# Side-chain substitutions in a minibinder for a Mycenaceae BTB domain-containing protein

The starting design is a 70-residue minibinder with three helices, and the model cannot place it on its target with any certainty. The target is a BTB domain-containing protein from Mycenaceae, possibly a single domain of it.

Target sequence: MSDSPPPAKRQRPDDQEIVRSEVWYDDGSVVLQASATQFRVHWSVLSSHSSFFRDMQGLSQPQDEPKVEGCPIVELPDSAQDVETVLKALYNPFLFAKKSLPLSVIASHIRLGRKYDMKEFLQTMVQRLADEHPQTLEEYGILIDLLAVVRENNLFALLPSAYLRVMLSSTQYKPIF

Starting design: MFSFWSAYIQLLHAADQGADLDEVERRLREIARQHRDRGGDDDYDARVERAIQRILREARERQAARRRRR

Predicted complex (target, then binder):
Amino acid sequence: MSDSPPPAKRQRPDDQEIVRSEVWYDDGSVVLQASATQFRVHWSVLSSHSSFFRDMQGLSQPQDEPKVEGCPIVELPDSAQDVETVLKALYNPFLFAKKSLPLSVIASHIRLGRKYDMKEFLQTMVQRLADEHPQTLEEYGILIDLLAVVRENNLFALLPSAYLRVMLSSTQYKPIF
Amino acid sequence: MFSFWSAYIQLLHAADQGADLDEVERRLREIARQHRDRGGDDDYDARVERAIQRILREARERQAARRRRR
């Protein structure tokens, strides 16, 4: 009885199941990947909003790097949900502006806006934080945590109205006493 | 191996989490050196240096501000 060896499956690509987000443009020039989710988007859109991606685009890429449909892959450490919602906001700002946002979404947008140096986007999200969420007490805990991050990162000028409301209610927070 | 872009982003993330910036700089320069032959030229080295200094400058400012507010 001859026993054929098991086929060598050494060319399996990846144990993770890669999925494509609905944020996928067939004419895109770069693939962002967050966890197992890929987004095909345009360098020009990223660069118009982010000085970090604009500077990074000027770096050459190795020829032997993996590609998806001819696009280089850029891996992000952020959650796929956060990346998706930010990209949707960048690509459809008219629709994005028409609906109020949950505080958790604004918080993720502030974090990513700072990380990738999207100054106008960050400024917009800070303004929306001040307009949409300072009026309910249930949101003050999240607001205080966000303002602590903004304080630690020297972004006070971006949050004058929201910071003022937190200072006016700082006795509710009681972090020192 | 991660692309140079992906490695830069991972090190930016580590710097935001409070990693030792001297170690972040060493790792950025090592990655840039390893990738130089794949696409480097005189302009490549200058662009890499500017990107590294941008990341480190911003991270230093952020960490220094944290220390002043404590």
């Amino acid at each position: 009885m001859s026993d054929s060896p098991p086929p060598a499956k050494r060319q399996r690509p990846d144990d993770q199941e890669i999925v494509r987000s609905e944020v996928w443009y067939d004419d895109g020039s770069v693939v962002l990947q967050a966890s197992a989710t890929q987004f095909r988007v345009h360098w020009s859109v990223l660069s118009s909003h982010s000085s970090f991606f604009r500077d990074m685009q000027g770096l050459s890429q190795p020829q032997d790097e993996p590609k998806v449909e001819g696009c280089p892959i850029v891996e992000l450490p952020d959650s796929a949900q956060d990346v998706e919602t930010v990209l949707k906001a960048l690509y459809n700002p008219f629709l994005f502006a028409k609906k109020s946002l949950p505080l958790s979404v604004i918080a993720s947008h502030i974090r990513l806006g700072r990380k990738y140096d999207m100054k106008e986007f960050l400024q917009t999200m800070v303004q929306r934080l001040a307009d949409e969420h300072p009026q309910t007490l249930e949101e003050y805990g999240i607001l205080i945590d966000l303002l602590a991050v903004v304080r630690e990162n020297n972004l006070f000028a971006l949050l004058p109205s929201a910071y003022l409301r937190v200072m006016l209610s700082s006795t509710q927070y009681k972090p020192i006493f | 191996m991660f692309s140079f872009w992906s490695a830069y982003i991972q090190l930016l993330h580590a710097a935001d989490q409070g990693a030792d910036l001297d170690e972040v700089e060493r790792r950025l320069r090592e990655i840039a050196r390893q990738h130089r032959d794949r696409g480097g030229d005189d302009d490549y080295d200058a662009r890499v240096e500017r990107a590294i200094q941008r990341i480190l400058r911003e991270a230093r400012e952020r960490q220094a501000a944290r220390r002043r507010r404590r």

All structures and outcomes here are computed, and none has been tested in the laboratory. Each candidate is compared with the parent sequence, meaning the best design up to that point. Substitutions are always in the binder, and target residues are identified as such.

## H13Y and R47D

The pair H13Y and R47D scores below the starting design. It places a larger aromatic ring in helix 1 and reverses a charge in helix 3. Neither sequence has a dependable pose, so contacts cannot explain the difference, and both substitutions are dropped.

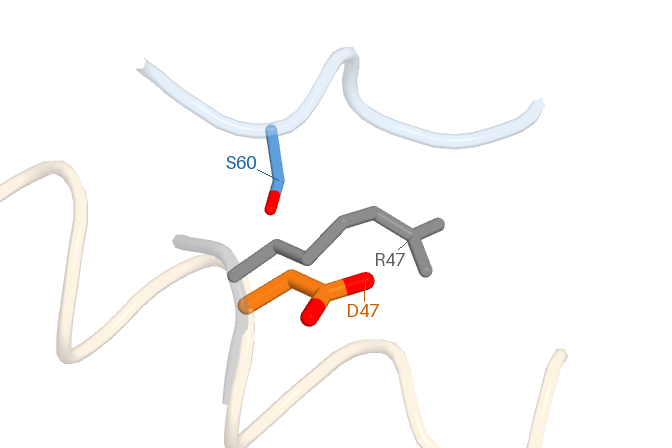
R47D near target S60, with the old binder overlaid on the new pose, the old side chain in gray, the new one in orange and target residues in blue. Each close-up shows one of several predicted models, with close polar atoms joined by dashes; some don't hold up in repeat predictions, and the text doesn't count them.

## I9L and R47Y

Combining I9L with R47Y also underperforms in silico. The first moves the branch point of a hydrophobic side chain in helix 1, and the second trades a positive charge for a phenolic ring. The binder's placement remains unresolved, leaving no structural explanation, and the starting design stays the parent sequence.

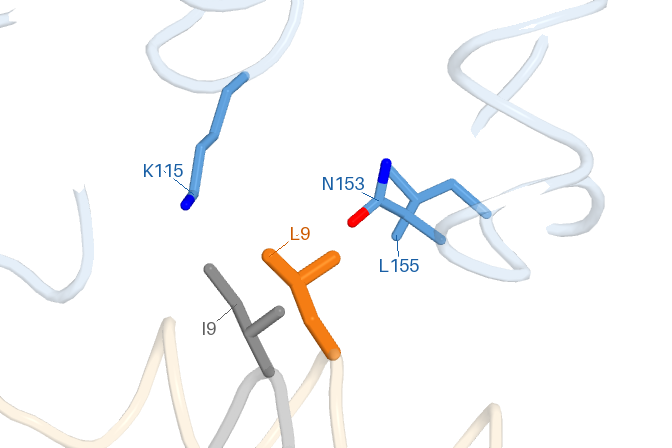
I9L with target K115, N153 and L155, the old binder overlaid on the new pose.

## S6N and R38K

Together, S6N and R38K are predicted to strengthen binding. A defined pose emerges, in which N6 on helix 1 forms a hydrogen bond with the backbone of target E75, while K38, in a loop, only grazes target Q63.

E75 lies in a strand, and the asparagine amide, which reaches farther than a serine hydroxyl, is well suited to pairing with exposed strand backbone. This may help position the binder, although neither substitution is tested alone. Both are carried forward.

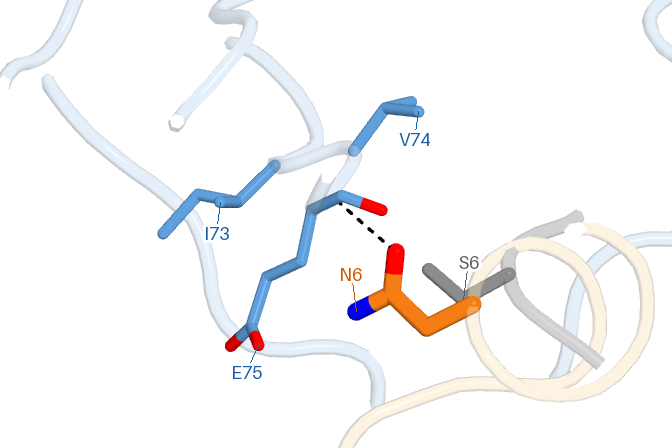
S6N beside target I73, V74 and E75.

## R69A

R69A outperforms the parent sequence in silico. Near the end of helix 3, R69 rests against target I144, whereas the alanine makes no consistent target contact in this candidate. Binder I9 also loses its contact with target P77.

These losses do not explain the gain. Alanine favors helices and removes one charge from an arginine-rich tail, so the benefit may lie within the binder. R69A joins the parent sequence.

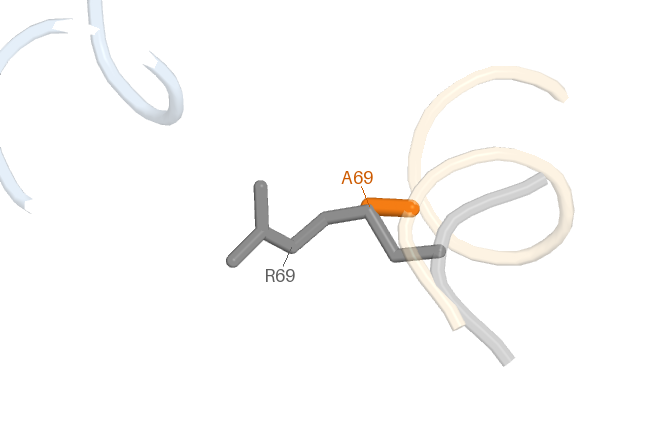
R69A, with the old binder overlaid on the new pose and no target residue near enough to draw.

## S3Y

S3Y is predicted to weaken binding greatly. S3 sits in the loop before helix 1, against target P62, and with tyrosine there the model no longer settles on a pose. A bulky ring may not fit so close to this target loop, and the serine is retained.

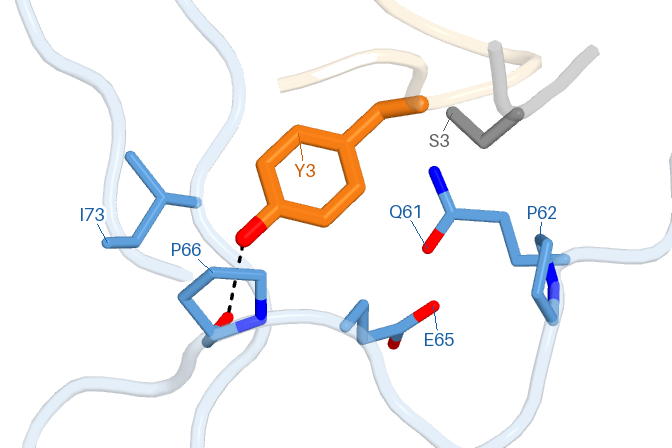
S3Y with target Q61, P62, E65, P66 and I73.

## F4D and R62M

The candidate carrying F4D and R62M scores far below the parent sequence. In the parent, F4 on helix 1 lies against target L59, and R62 on helix 3 touches target R114 despite their shared positive charge. The candidate has no reliable placement.

Methionine would remove that repulsion, but aspartate puts a charge where a hydrophobic ring meets a leucine. F4D is therefore the likelier cause on chemical grounds, though the two effects are not separated. Neither substitution is kept.

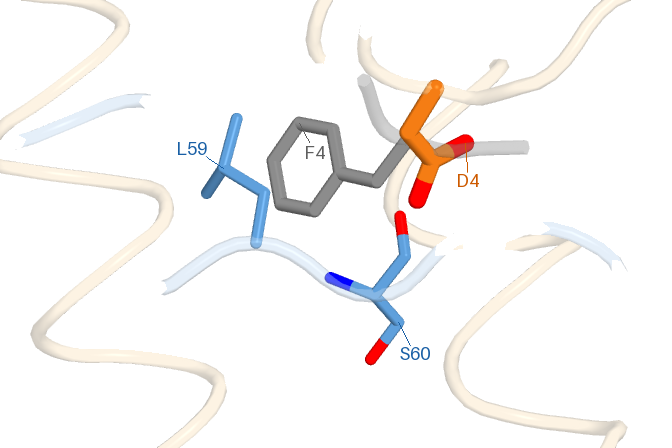
F4D next to target L59 and S60.

## R47Y

On its own, R47Y is expected to reduce affinity sharply. R47, on helix 3, lies against target G58 and hydrogen-bonds to its backbone, and replacing it leaves the pose uncertain. Glycine offers little besides backbone, which a long, flexible hydrogen-bond donor can reach. A rigid tyrosine probably cannot reproduce that geometry, and the parent keeps its arginine.

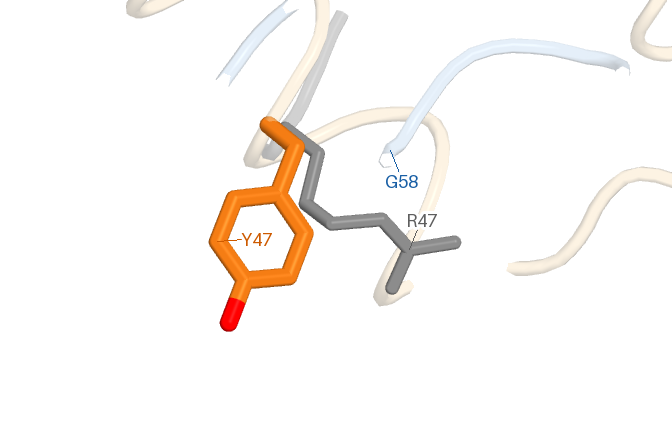
R47Y near target G58, with the variant overlaid on the earlier design's pose.

## Y8F

Y8F underperforms by a wide margin in silico. Y8, on helix 1, nestles against target F52, M56 and L59, but phenylalanine retains only the L59 contact. The backbone hydrogen bond between binder H35 and target S60 disappears as well.

Only a hydroxyl is removed, and no hydrogen bond from it to the target is seen. It may add useful bulk or hold the ring in position over this hydrophobic patch. The substitution is set aside.

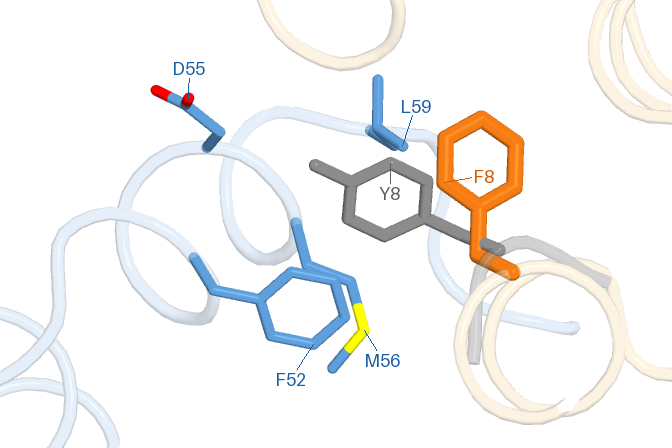
Y8F among target F52, D55, M56 and L59.

## L12E and H13F

Introducing L12E with H13F is predicted to weaken binding substantially. In helix 1 of the parent, L12 fits against target F52, K115 and Y116, and H13 leans on target P77. The candidate cannot be docked with confidence.

Although glutamate could in principle pair with target K115, burying its charge beside the aromatic rings is probably costly. Phenylalanine also lacks the hydrogen-bonding ability of histidine. Either change could contribute, and both are discarded.

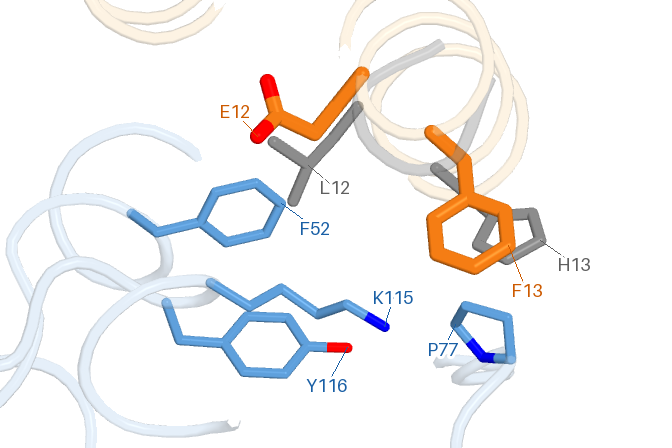
L12E and H13F with target F52, P77, K115 and Y116.

## W5Q and R54Q

Affinity is expected to fall steeply with W5Q and R54Q. W5, on helix 1, occupies a pocket lined by target W43, M56, Q57, Q61, P62, P72 and V74, and hydrogen-bonds to the backbone of target M56 and S60. R54, on helix 3, runs along target S51, F52 and D55 and forms salt bridges with target D55 and D117.

With both replaced, no clear pose survives. Glutamine offers neither the broad surface of an indole nor a positive charge for the aspartates, so both losses plausibly matter. The parent sequence is unchanged.

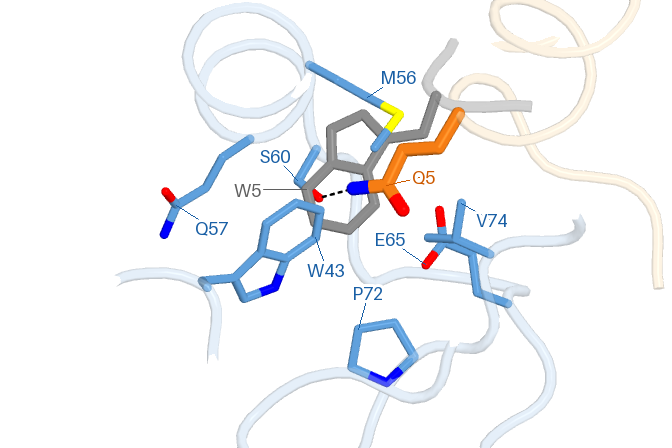
W5Q with target W43, M56, Q57, S60, E65, P72 and V74.

## I9V and L12M

The helix 1 pair I9V and L12M is expected to enhance affinity. I9 contacts target F52, M56 and L76, and the shorter valine keeps F52 and L76. M12 meets the same target residues as the leucine it replaces: F52, K115 and Y116. Binder R54 no longer touches target F52.

No new contact accounts for the improvement. Both positions stay hydrophobic, and a smaller side chain beside a more flexible one may fit more comfortably around target F52. The two are adopted together, with their individual contributions unknown.

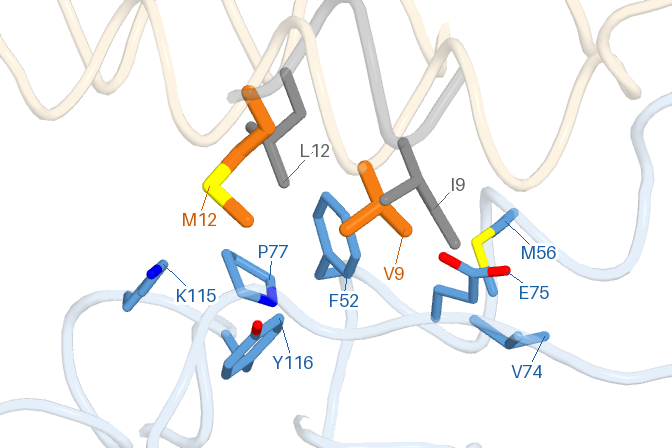
I9V and L12M with target F52, M56, V74, E75, P77, K115 and Y116.

## A51N

A51N scores far below the parent sequence. A51, on helix 3, lightly brushes target D55 and L59. Asparagine instead presses against target F52 and M56 and hydrogen-bonds to the F52 backbone, and the pose shifts.

Binder F4, Y8 and V9 gain contacts with target M56, P77 and E75, respectively. However, binder W5 loses its hydrogen bond to the target M56 backbone and its contacts with target Q61 and P72. The larger side chain appears to displace the binder enough to unseat the tryptophan, so alanine stays.

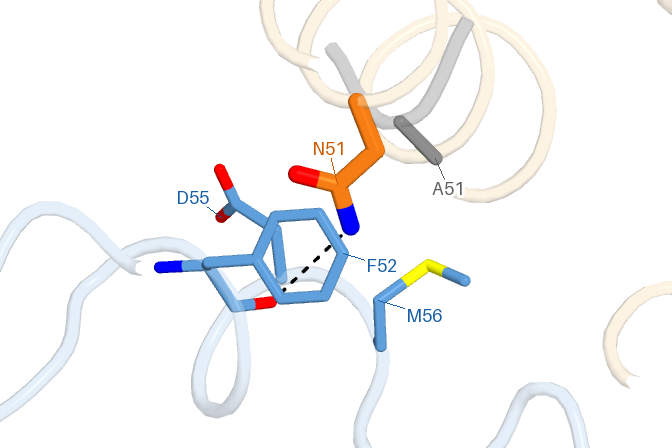
A51N with target F52, D55 and M56, the old binder overlaid on the new pose.

## F4Y and R47M

Pairing F4Y with R47M is predicted to weaken binding markedly. The parent's F4 contacts target L59 and its R47 hydrogen-bonds to the target G58 backbone, whereas the candidate's position is indeterminate.

The methionine side chain cannot donate that bond, which fits the earlier result for R47Y alone. A new hydroxyl near the target leucine may carry its own cost. Neither change goes forward.

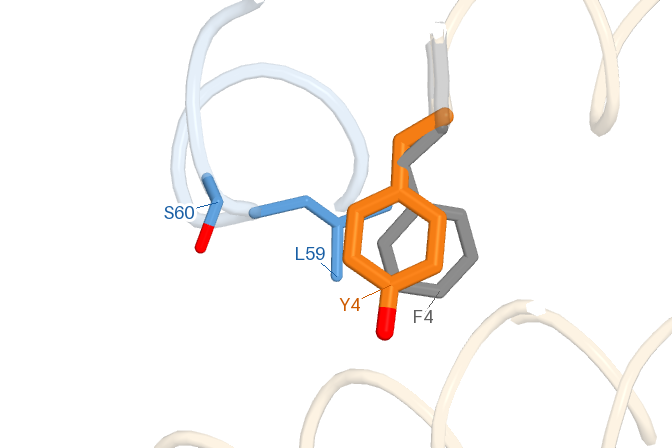
F4Y beside target L59 and S60.

## E58L

E58L is predicted to strengthen binding. On helix 3, E58 holds a negative charge close to target D117 and E152, which are also acidic. Leucine removes that charge and settles against target D117, while binder R50 gains a contact with target D55.

Relief of repulsion is the likely explanation, perhaps helped by leucine's preference for helices. E58L becomes part of the parent sequence.

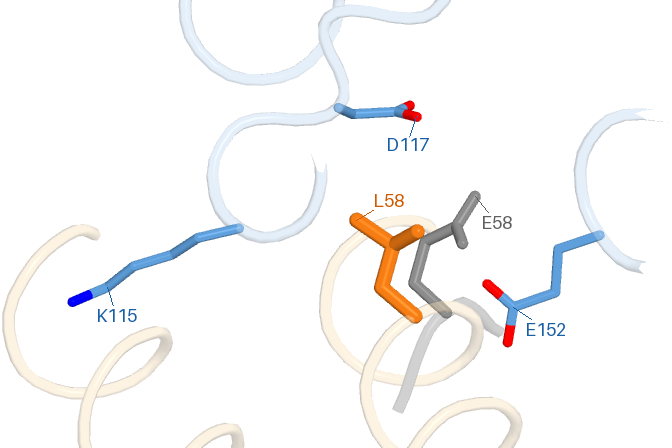
E58L with target K115, D117 and E152.

## W5R and Y44E

The combination of W5R and Y44E underperforms heavily in silico. R5 still reaches target W43, M56 and Q61 and hydrogen-bonds to the nearby backbone, but it lacks the tryptophan's packing against target L59, P62, P72 and V74. On helix 3, Y44 only skims target S60, whereas E44 forms hydrogen bonds with it, including to its backbone.

Elsewhere, binder S3, Y8 and H35 lose interactions with target E65, L59 and S60, respectively. Binder R62 gains contact with target E152, and binder R66 approaches the like-charged target R114. The new polar bonds apparently cannot make up for a poorly filled pocket, although neither substitution is isolated. Both are rejected.

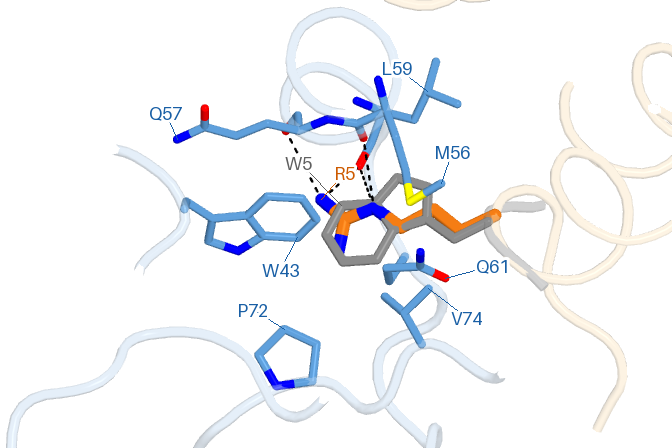
W5R with target W43, M56, Q57, L59, Q61, P72 and V74.

## H13M

H13M is expected to reduce affinity considerably. In the current parent, H13 rests on target P77 and hydrogen-bonds to target K115. Methionine touches both but gives up the hydrogen bond.

Binder Y44 gains contact with target S60, and binder R62 bonds to the target R114 backbone. Against this, binder R50 loses its packing with target D55, and binder R66 again nears target R114. The result suggests that position 13 needs a polar partner for the lysine, and histidine is retained.

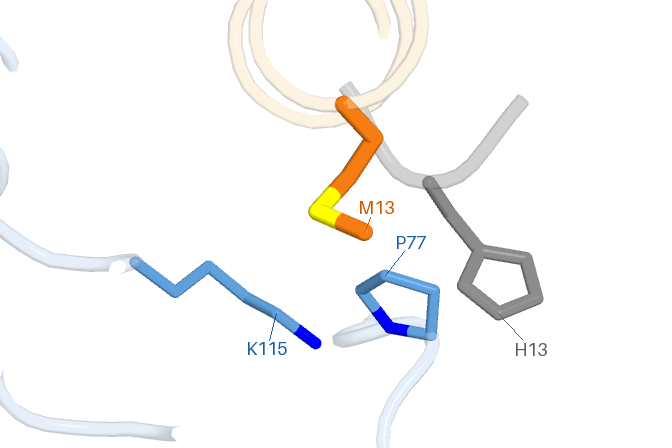
H13M with target P77 and K115.

## W5R and H13M

Applied together, W5R and H13M score below the parent sequence. R5 contacts target W43, M56 and Q57 and bonds to the local backbone, but again misses target P62, P72 and V74. M13 touches only target P77, without the bond to target K115. Binder H35 loses its bond to target S60, while binder Y44 gains contact with S60 and binder R62 with target R114 and E152.

The decline is smaller than for H13M alone, which the contacts do not explain. Neither substitution is kept.

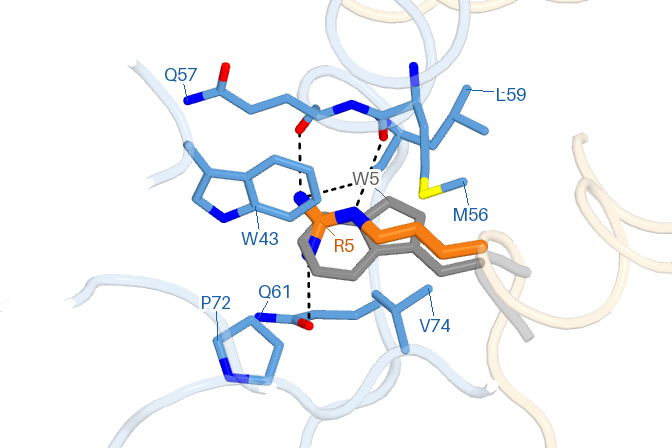
W5R, in the candidate also carrying H13M, with target W43, M56, Q57, L59, Q61, P72 and V74.

## The final design

The best design carries S6N, I9V, L12M, R38K, E58L and R69A. It scores far above the starting design and has a confidently predicted interface.

Final design: MFSFWNAYVQLMHAADQGADLDEVERRLREIARQHRDKGGDDDYDARVERAIQRILRLARERQAARRRAR

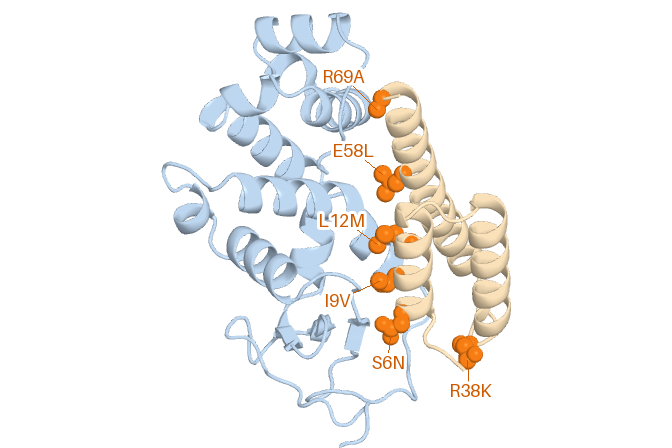
The whole final complex, with the target in pale blue, the binder in pale orange and side chains that differ from the start as orange spheres.

## What the predictions favor for this target

Helix 1 supplies the hydrophobic center of the modelled interface. The predictions favor tryptophan at position 5, filling the pocket around target W43, M56, P62, P72 and V74 while bonding to the backbone. They favor tyrosine over phenylalanine at position 8, and nonpolar side chains at 4, 9 and 12 to cover target L59, F52, L76 and Y116. At the polar edges, binder N6 bonds to the target strand at I73 and E75, and binder H13 to target K115.

Helix 3 supplies complementary charge and hydrogen bonds. Binder R47 reaches the target G58 backbone, and binder R50, R54 and R57 form salt bridges in the acidic patch at target D55 and D117. A neutral leucine is preferred to glutamate at position 58, and alanine to arginine at 69. Of these preferences, those at 4, 5, 6, 9, 12 and 54 rest on paired substitutions, and those at 50 and 57 on contacts alone.

The predictions argue against added bulk at positions 3 and 51, acidic groups on the hydrophobic face or beside target D117 and E152, and removal of the hydrogen-bonding groups at 13 and 47. They also disfavor new contacts that come at the cost of the tryptophan's fit in its pocket.